# A nanobody against a Streptomyces CYTH domain-containing protein

Target sequence: MEIERKFLLAAPPDPGHPVLSAARRVQLEQIYLSVGPAGEERIRHWRCGDTERFFHTLLTPLRPGVRTIDEREIGPEAYARLRRRGDPGRQPVVKERWLFDWRGRLFELDIIREPASRACRILEVQLDKERQQVSLPEFLLIDREVTGHPAFSNADIARG

Starting nanobody sequence: QVQLVESGGGSVQAGGSLRLSCAASGSTSSLKAMAWFRQAPGKGREGVAVIGSSTKYADAVKGRFTISQDNAKNTLYLQMNSLKPEDTAMYYCAATFRSQLRNLLTPDFLYLYWGQGTQVTVSS

Computed backbone of the complex, before any changes:
Amino acid sequence: MEIERKFLLAAPPDPGHPVLSAARRVQLEQIYLSVGPAGEERIRHWRCGDTERFFHTLLTPLRPGVRTIDEREIGPEAYARLRRRGDPGRQPVVKERWLFDWRGRLFELDIIREPASRACRILEVQLDKERQQVSLPEFLLIDREVTGHPAFSNADIARG
Amino acid sequence: QVQLVESGGGSVQAGGSLRLSCAASGSTSSLKAMAWFRQAPGKGREGVAVIGSSTKYADAVKGRFTISQDNAKNTLYLQMNSLKPEDTAMYYCAATFRSQLRNLLTPDFLYLYWGQGTQVTVSS
Repeated sequence: MEIERKFLLAAPPDPGHPVLSAARRVQLEQIYLSVGPAGEERIRHWRCGDTERFFHTLLTPLRPGVRTIDEREIGPEAYARLRRRGDPGRQPVVKERWLFDWRGRLFELDIIREPASRACRILEVQLDKERQQVSLPEFLLIDREVTGHPAFSNADIARG
Repeated sequence: QVQLVESGGGSVQAGGSLRLSCAASGSTSSLKAMAWFRQAPGKGREGVAVIGSSTKYADAVKGRFTISQDNAKNTLYLQMNSLKPEDTAMYYCAATFRSQLRNLLTPDFLYLYWGQGTQVTVSS
């Protein structure tokens, strides 16, 4: 079970801030194979420097910000085959993910570039329990929390 | 901030044993998983074993290596038995705050904290 909260940024982050300059930056492509009331099936391509990894994921939503995840690593050939089965109503979501530690928590800042009509910046934090209090990095300008908001799911962003 | 320091590496003959240690210091109470990675000359860095919500091993080391930790001492261990020349590598300790590592094949770039490494050399 994954418990997370999501926050929409109001402005671009300052890449020169010491915490962000030390962040691990990863390129991501996400492609949705099916999306329905029972859940989502997607594939992902992660790239960091010369390292690439490919994953196949089944997501089952339980409630806002809470889901079960069944994820396995796949090879590049399997990724290419599954990519051809992408949901025709959706486009690849292309983003850069910045991973950083702040006050003992992993934050994931997603800079979504594609689809261009849905480009935005979403800060994610994973929690141990649903009612855990979270301090947000003061150096990021937050517009609002979007946890569980349908329009800010990656599956909906993929619609363009 | 977390600092990781490995020790216990060295040279052994094939069939021998070594025990690696990784001392963790700093903000360790927030760590969710710790792992051992290794890198042989001319090869990419590969996952060896992870301990978090569950324990997982690379196929090449199953039955020979045991990962464990002593939370009172903030120390991670790797007991390596029946060592083979193919186990020769630099071994790294790594740690993450990610709460839901579900398999060993989590990419090394998702671990934010790393030690400097300790060399293990297994001769024929």

The site on the target, a CYTH domain-containing protein from an unclassified Streptomyces, consisted mostly of strands. The nanobody's CDR3 covered an aromatic and basic patch around target Arg24, Trp46, Arg53 and Phe55, and a second patch around target Leu99, Asp101 and Leu106. CDR1 reached the target's loop residues Gly104 and Asp128.

All structures and binding effects described here were computed, not measured. Numbering is sequential along each chain and follows no antibody scheme. Replacements were made in the binder, and each design was compared with the template, meaning the best design up to that point.

## The Leu106 patch and neighbouring strands

The first design carried Phe97Leu, where the CDR3 phenylalanine had rested against target Asp101, Gly104, Arg105 and Leu106. The predicted note on this replacement was that binding went up sharply, and it became the template. Leucine covered much the same surface, so the contacts did not explain the gain. A smaller, flexible hydrophobic side chain may have fitted more easily than a ring.

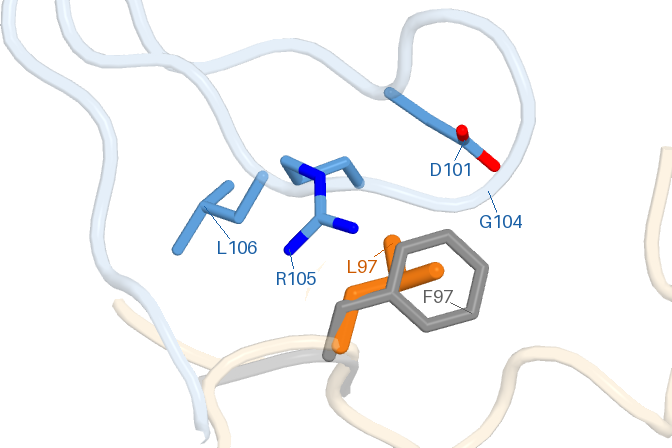
Phe97Leu beside target Asp101, Gly104, Arg105 and Leu106, with the old side chain gray, the new one orange and target residues blue. Dashes in these pictures mark polar contacts in a single prediction; some don't hold up in repeat predictions, and the text doesn't count them.

Arg98Ser, Arg102Tyr and Pro107His came together in CDR3. Arg98 had formed salt bridges with target Glu2 and Glu108 but lay near target Arg97; binder Arg102 had hydrogen-bonded to the backbone of target Ile69, and Pro107 had touched target Phe55. Given all three, the binder was predicted to bind better, and they were carried forward.

Ser98 hydrogen-bonded to target Gln126, and Tyr102 lay against Ile69. His107 met target Trp46 and Phe55 and hydrogen-bonded to Glu71, while framework Arg45 gained a backbone hydrogen bond to target Arg53. Reduced charge repulsion and the histidine's contacts may both have helped, but the replacements could not be credited separately.

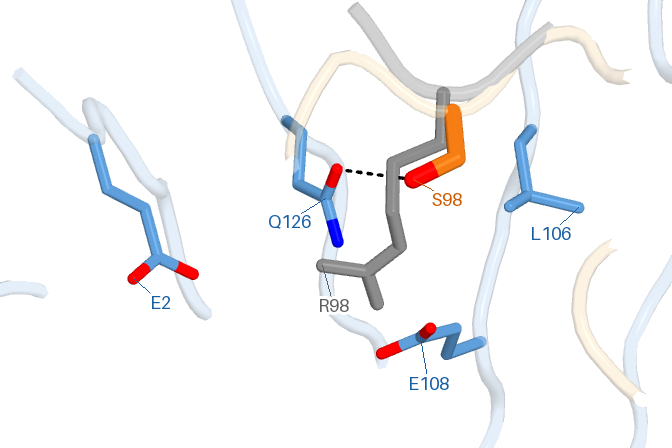
Arg98Ser with target Glu2, Leu106, Glu108 and Gln126.

## The strands around Phe55

Asn103Gly and Thr106Asn changed a CDR3 asparagine that had grazed target Glu71 and a threonine that had leaned on target Phe55. The pair was expected to leave binding about as it was, and was not kept. Gly103 had no steady contact, Asn106 still met Phe55, and His107 lost touch with target Trp46. Asn103 had probably contributed little.

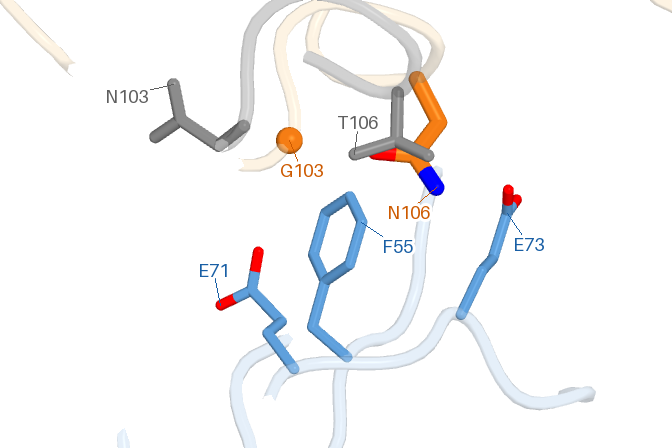
Thr106Asn and Asn103Gly with target Phe55, Glu71 and Glu73.

The next design combined Lys32Arg, Thr106Asn and Phe109Trp. Lys32 in CDR1 had paired with target Asp128, and Thr106 had touched Phe55. Phe109 had sat among target Val26, Trp46, Cys48, Thr51 and Arg53, its backbone bonded to Arg24. Predicted affinity was essentially unaltered, so the template stood.

Arg32 kept the salt bridge but approached the like charge of target Arg105, and Asn106 added a backbone hydrogen bond to Arg53. Trp109 reached target Phe55 and Leu99 while leaving Cys48 and Thr51, and His107 again lost Trp46. Gains and losses may have cancelled.

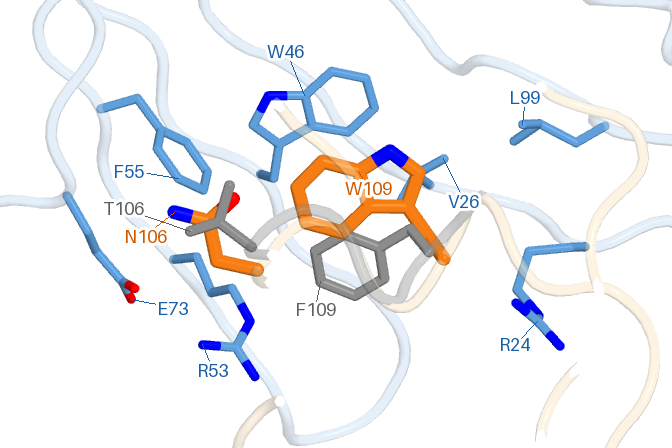
Phe109Trp and Thr106Asn with target Arg24, Val26, Trp46, Arg53, Phe55, Glu73 and Leu99.

## Between Gln126 and Phe55

Ser98Tyr replaced the serine that had hydrogen-bonded to target Gln126. Modelled binding went down, and serine was retained. The tyrosine met target Leu99 and Leu106 and hydrogen-bonded to Glu108, but binder Gln100, Tyr102 and Thr106 lost their respective contacts with target Glu2, Ile69 and Phe55. Its bulk probably shifted the loop, at a cost that the new contacts did not repay.

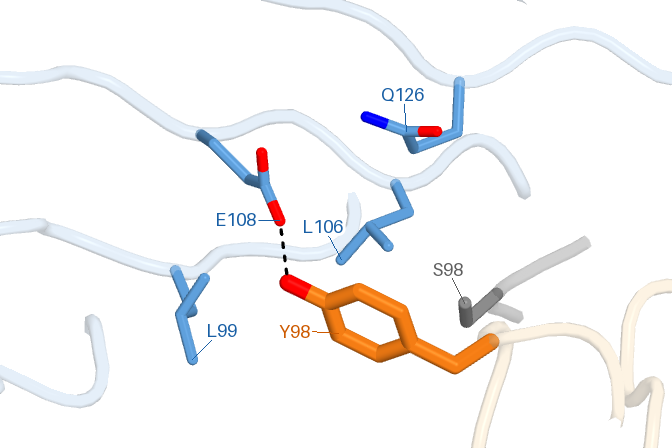
Ser98Tyr with target Leu99, Leu106, Glu108 and Gln126.

Thr106His returned to the binder threonine beside target Phe55. With histidine there, the binder was predicted to bind much as before, and the template was unchanged. His106 left Phe55 for target Glu73 and made a backbone hydrogen bond to Arg53, apparently an even exchange.

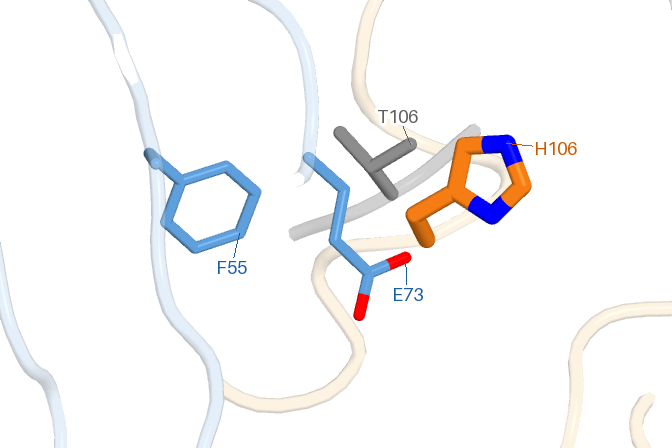
Thr106His with target Phe55 and Glu73.

Ser99Trp altered a CDR3 serine that had hydrogen-bonded to target Asp128. It was expected to leave binding roughly as it was, and was not adopted. The tryptophan spread over target Gln126, Leu127 and Asp128, but both the hydrogen bond and the salt bridge from binder Lys32 disappeared. Added surface seemed only to compensate for the lost polar contacts.

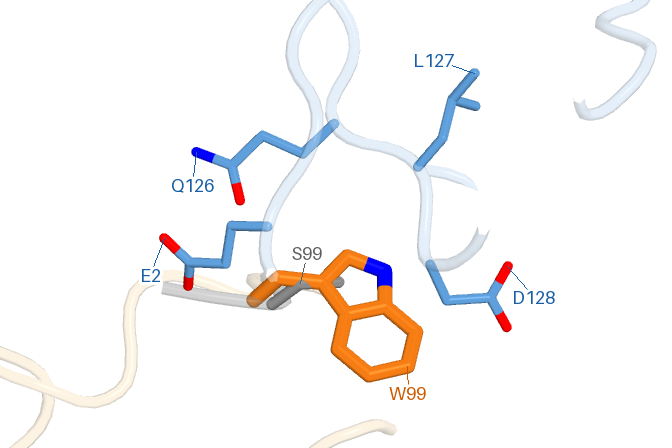
Ser99Trp with target Glu2, Gln126, Leu127 and Asp128.

## The Asp101 and Trp46 patches

Leu97Tyr, His107Phe and Leu112Tyr introduced new rings across CDR3. Leu97 had covered target Asp101, Gly104, Arg105 and Leu106, and Leu112 had touched target Arg24, Leu99, Phe100, Asp101 and Leu106. His107 had engaged Trp46, Phe55 and Glu71. Predicted affinity was severely compromised, and the design was dropped.

The binder could not be placed reliably, so its new contacts were unknown. The tyrosines may have crowded their shared patch, and phenylalanine could not supply the hydrogen bond to Glu71, but no single cause was established.

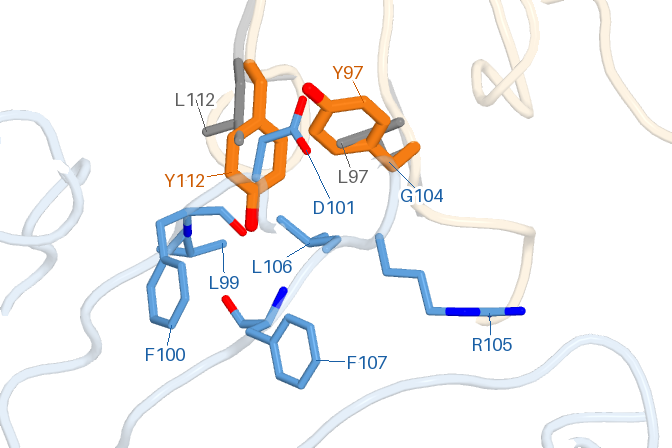
Leu112Tyr and Leu97Tyr, overlaid on the template's pose, with target Leu99, Phe100, Asp101, Gly104, Arg105, Leu106 and Phe107.

Another design joined Leu97Val, Phe109Asp and Tyr113Leu. Leu97 had lain on the Leu106 patch, Phe109 had occupied the surface around target Trp46, and Tyr113 had hydrogen-bonded to target Asp101. Computed binding fell steeply, and none was kept.

Val97 retained leucine's partners, whereas Leu113 made no lasting contact. Asp109 hydrogen-bonded to Trp46 but lost Cys48, Thr51 and Arg53, and binder Asp108 lost its salt bridge to Arg53. Exchanging a ring for a charge on this partly hydrophobic surface was a plausible cause, though it was not isolated.

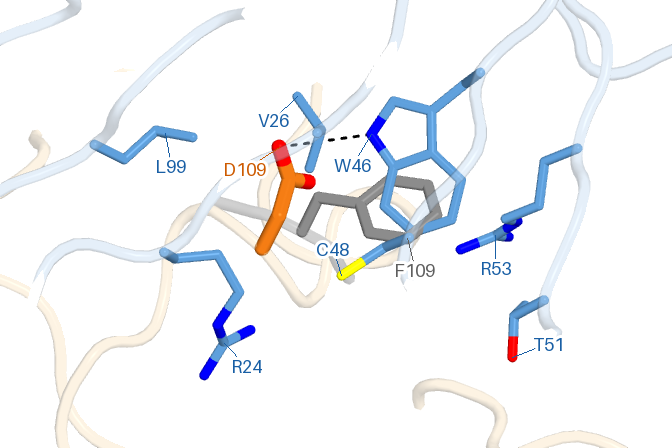
Phe109Asp with target Arg24, Val26, Trp46, Cys48, Thr51, Arg53 and Leu99.

Asp108Pro was paired with Phe109Trp. Binder Asp108 had formed the salt bridge with target Arg53, next to Phe109 on the Trp46 patch. Given this pair, the binder was predicted to bind better, and the design became the template.

Pro108 only brushed Arg24 and Arg53. Trp109 kept the backbone bond to Arg24 and lay against Arg24, Val26, Trp46, Cys48, Arg53 and Phe55. Since tryptophan had brought no net gain in its earlier combination, proline may have stiffened the loop in a shape that suited it. Neither replacement was tested alone.

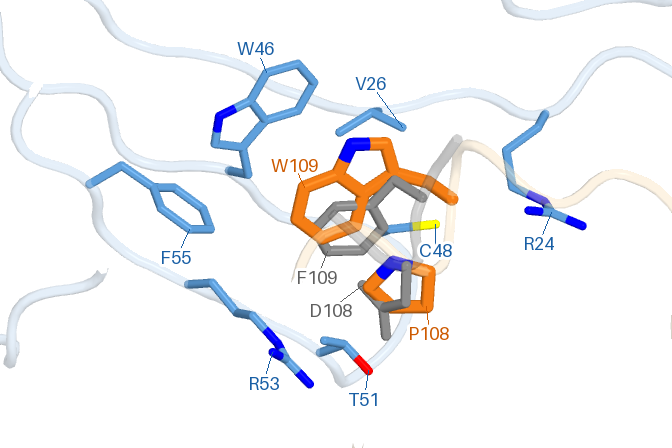
Phe109Trp and Asp108Pro with target Arg24, Val26, Trp46, Cys48, Thr51, Arg53 and Phe55.

His107Leu replaced the histidine that had touched target Trp46 and Phe55 and hydrogen-bonded to Glu71. It was expected to weaken binding, so histidine stayed. Leucine kept both aromatic neighbours but lost the hydrogen bond, and Trp109 came away from Phe55. This suggested that the position needed a polar group as well as hydrophobic contact.

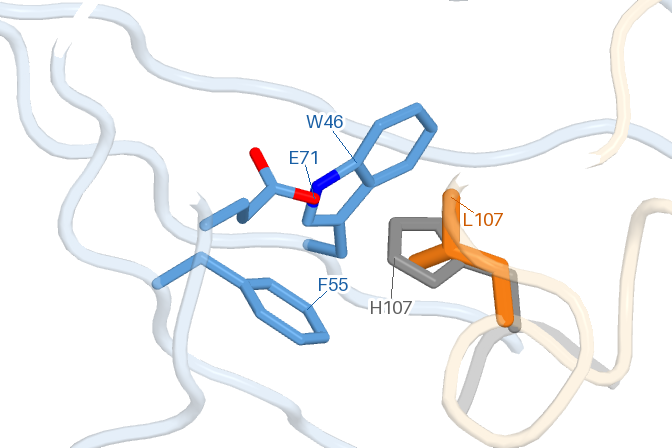
His107Leu with target Trp46, Phe55 and Glu71.

## The Gly104 loop and the Arg53 and Arg24 strands

Ser30Arg lengthened a CDR1 residue that had rested on target Gly104. Predicted affinity was about the same, and the template stood. Arg30 kept that contact and hydrogen-bonded to the backbone of target Arg103, while binder Thr106 lost a backbone bond to target Arg53. The new peripheral bond apparently offered no net benefit.

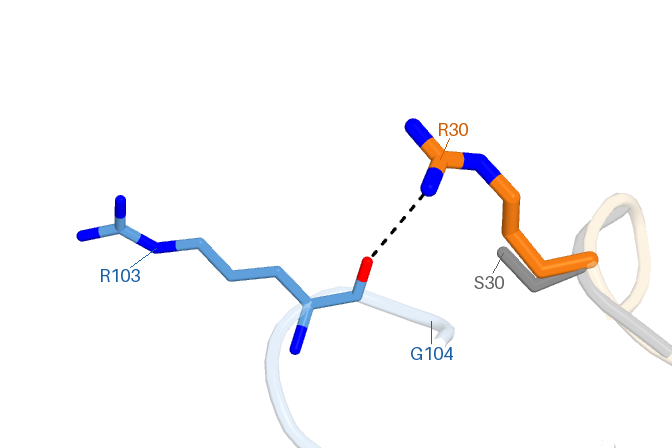
Ser30Arg with target Arg103 and Gly104.

Thr106Phe changed the binder threonine that, in this template, had touched target Phe55 and made that backbone bond to Arg53. Modelled binding dropped, and the replacement was set aside. Phenylalanine preserved both interactions, so the contacts left the loss unexplained. Given the earlier tolerance of asparagine and histidine, the position may have preferred a polar side chain.

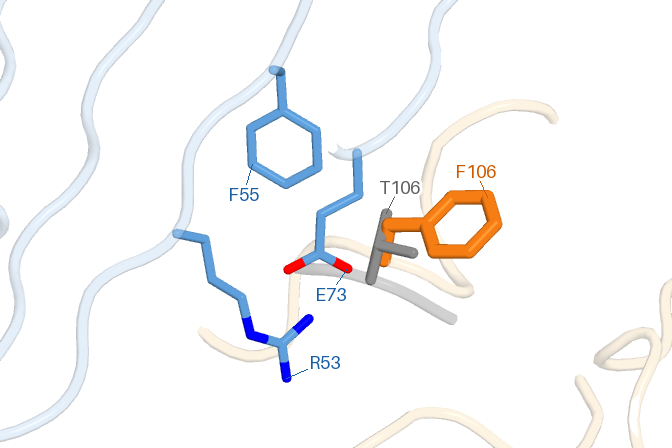
Thr106Phe with target Arg53, Phe55 and Glu73.

Tyr111Lys altered a CDR3 residue whose only contact had been a backbone hydrogen bond to target Arg24. With lysine there, the binder was predicted to bind far worse, and tyrosine was retained. No dependable placement emerged. Lysine has the same backbone, so the lost ring may have supported the loop's shape, or the new charge may have been unwelcome near Arg24.

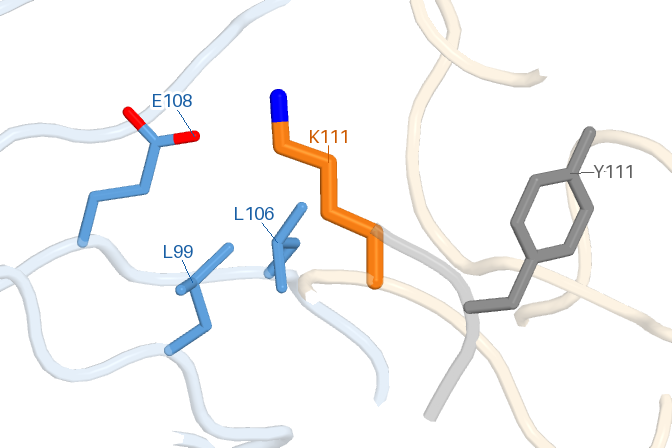
Tyr111Lys, overlaid on the template's pose, with target Leu99, Leu106 and Glu108.

Leu97Phe and Thr106Asn restored the original ring where leucine had covered the Leu106 patch, and replaced the threonine beside target Arg53 and Phe55. Together they were expected to weaken binding, and were not kept. Phe97 had the same partners as leucine, Asn106 lacked the backbone bond to Arg53, and Trp109 lost target Cys48. The first design pointed to phenylalanine as the likelier cause, although asparagine may have contributed.

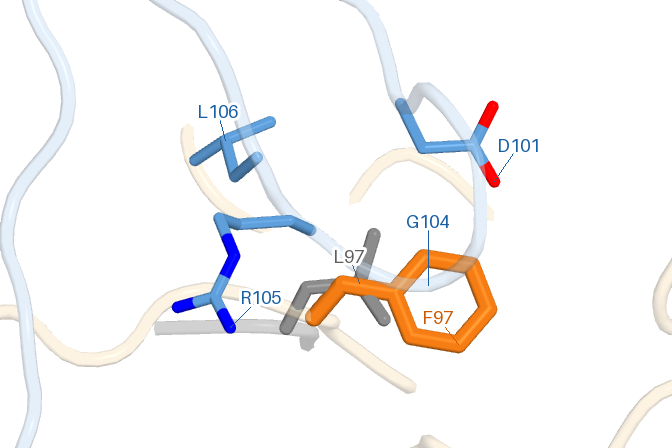
Leu97Phe with target Asp101, Gly104, Arg105 and Leu106.

## The complete interface

The best design carried Phe97Leu, Arg98Ser, Arg102Tyr, Pro107His, Asp108Pro and Phe109Trp. It was predicted to bind far better than the starting nanobody, with a confidently modelled interface.

Final sequence: QVQLVESGGGSVQAGGSLRLSCAASGSTSSLKAMAWFRQAPGKGREGVAVIGSSTKYADAVKGRFTISQDNAKNTLYLQMNSLKPEDTAMYYCAATLSSQLYNLLTHPWLYLYWGQGTQVTVSS

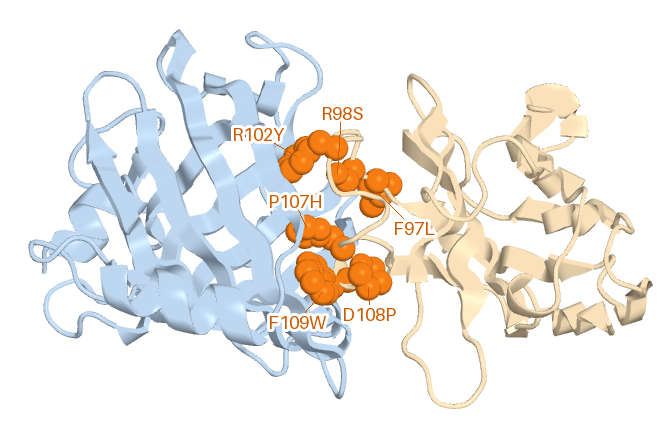
The final complex, with the target pale blue, the binder pale orange and side chains that differ from the start shown as orange spheres.

The predictions favored aliphatic side chains on the target's Asp101 and Leu106 patch, most clearly leucine at binder position 97. Leu112 shared that patch, and Tyr113 hydrogen-bonded to Asp101. On the target's Trp46 patch, they favored a large aromatic at binder position 109, best as tryptophan following Pro108, with His107 reaching both the target's aromatic rings and Glu71. Binder Tyr111 was worth preserving despite its sparse contacts, as were a small residue at 98 and a polar one at 106.

The predictions argued against phenylalanine at binder position 97 or 106, tyrosine at 98, leucine at 107 and lysine at 111. Aspartate at 109 and tyrosines at 97 and 112 were suspect, though seen only in combinations. Larger side chains at binder positions 30 and 99 added contacts without improving predicted binding.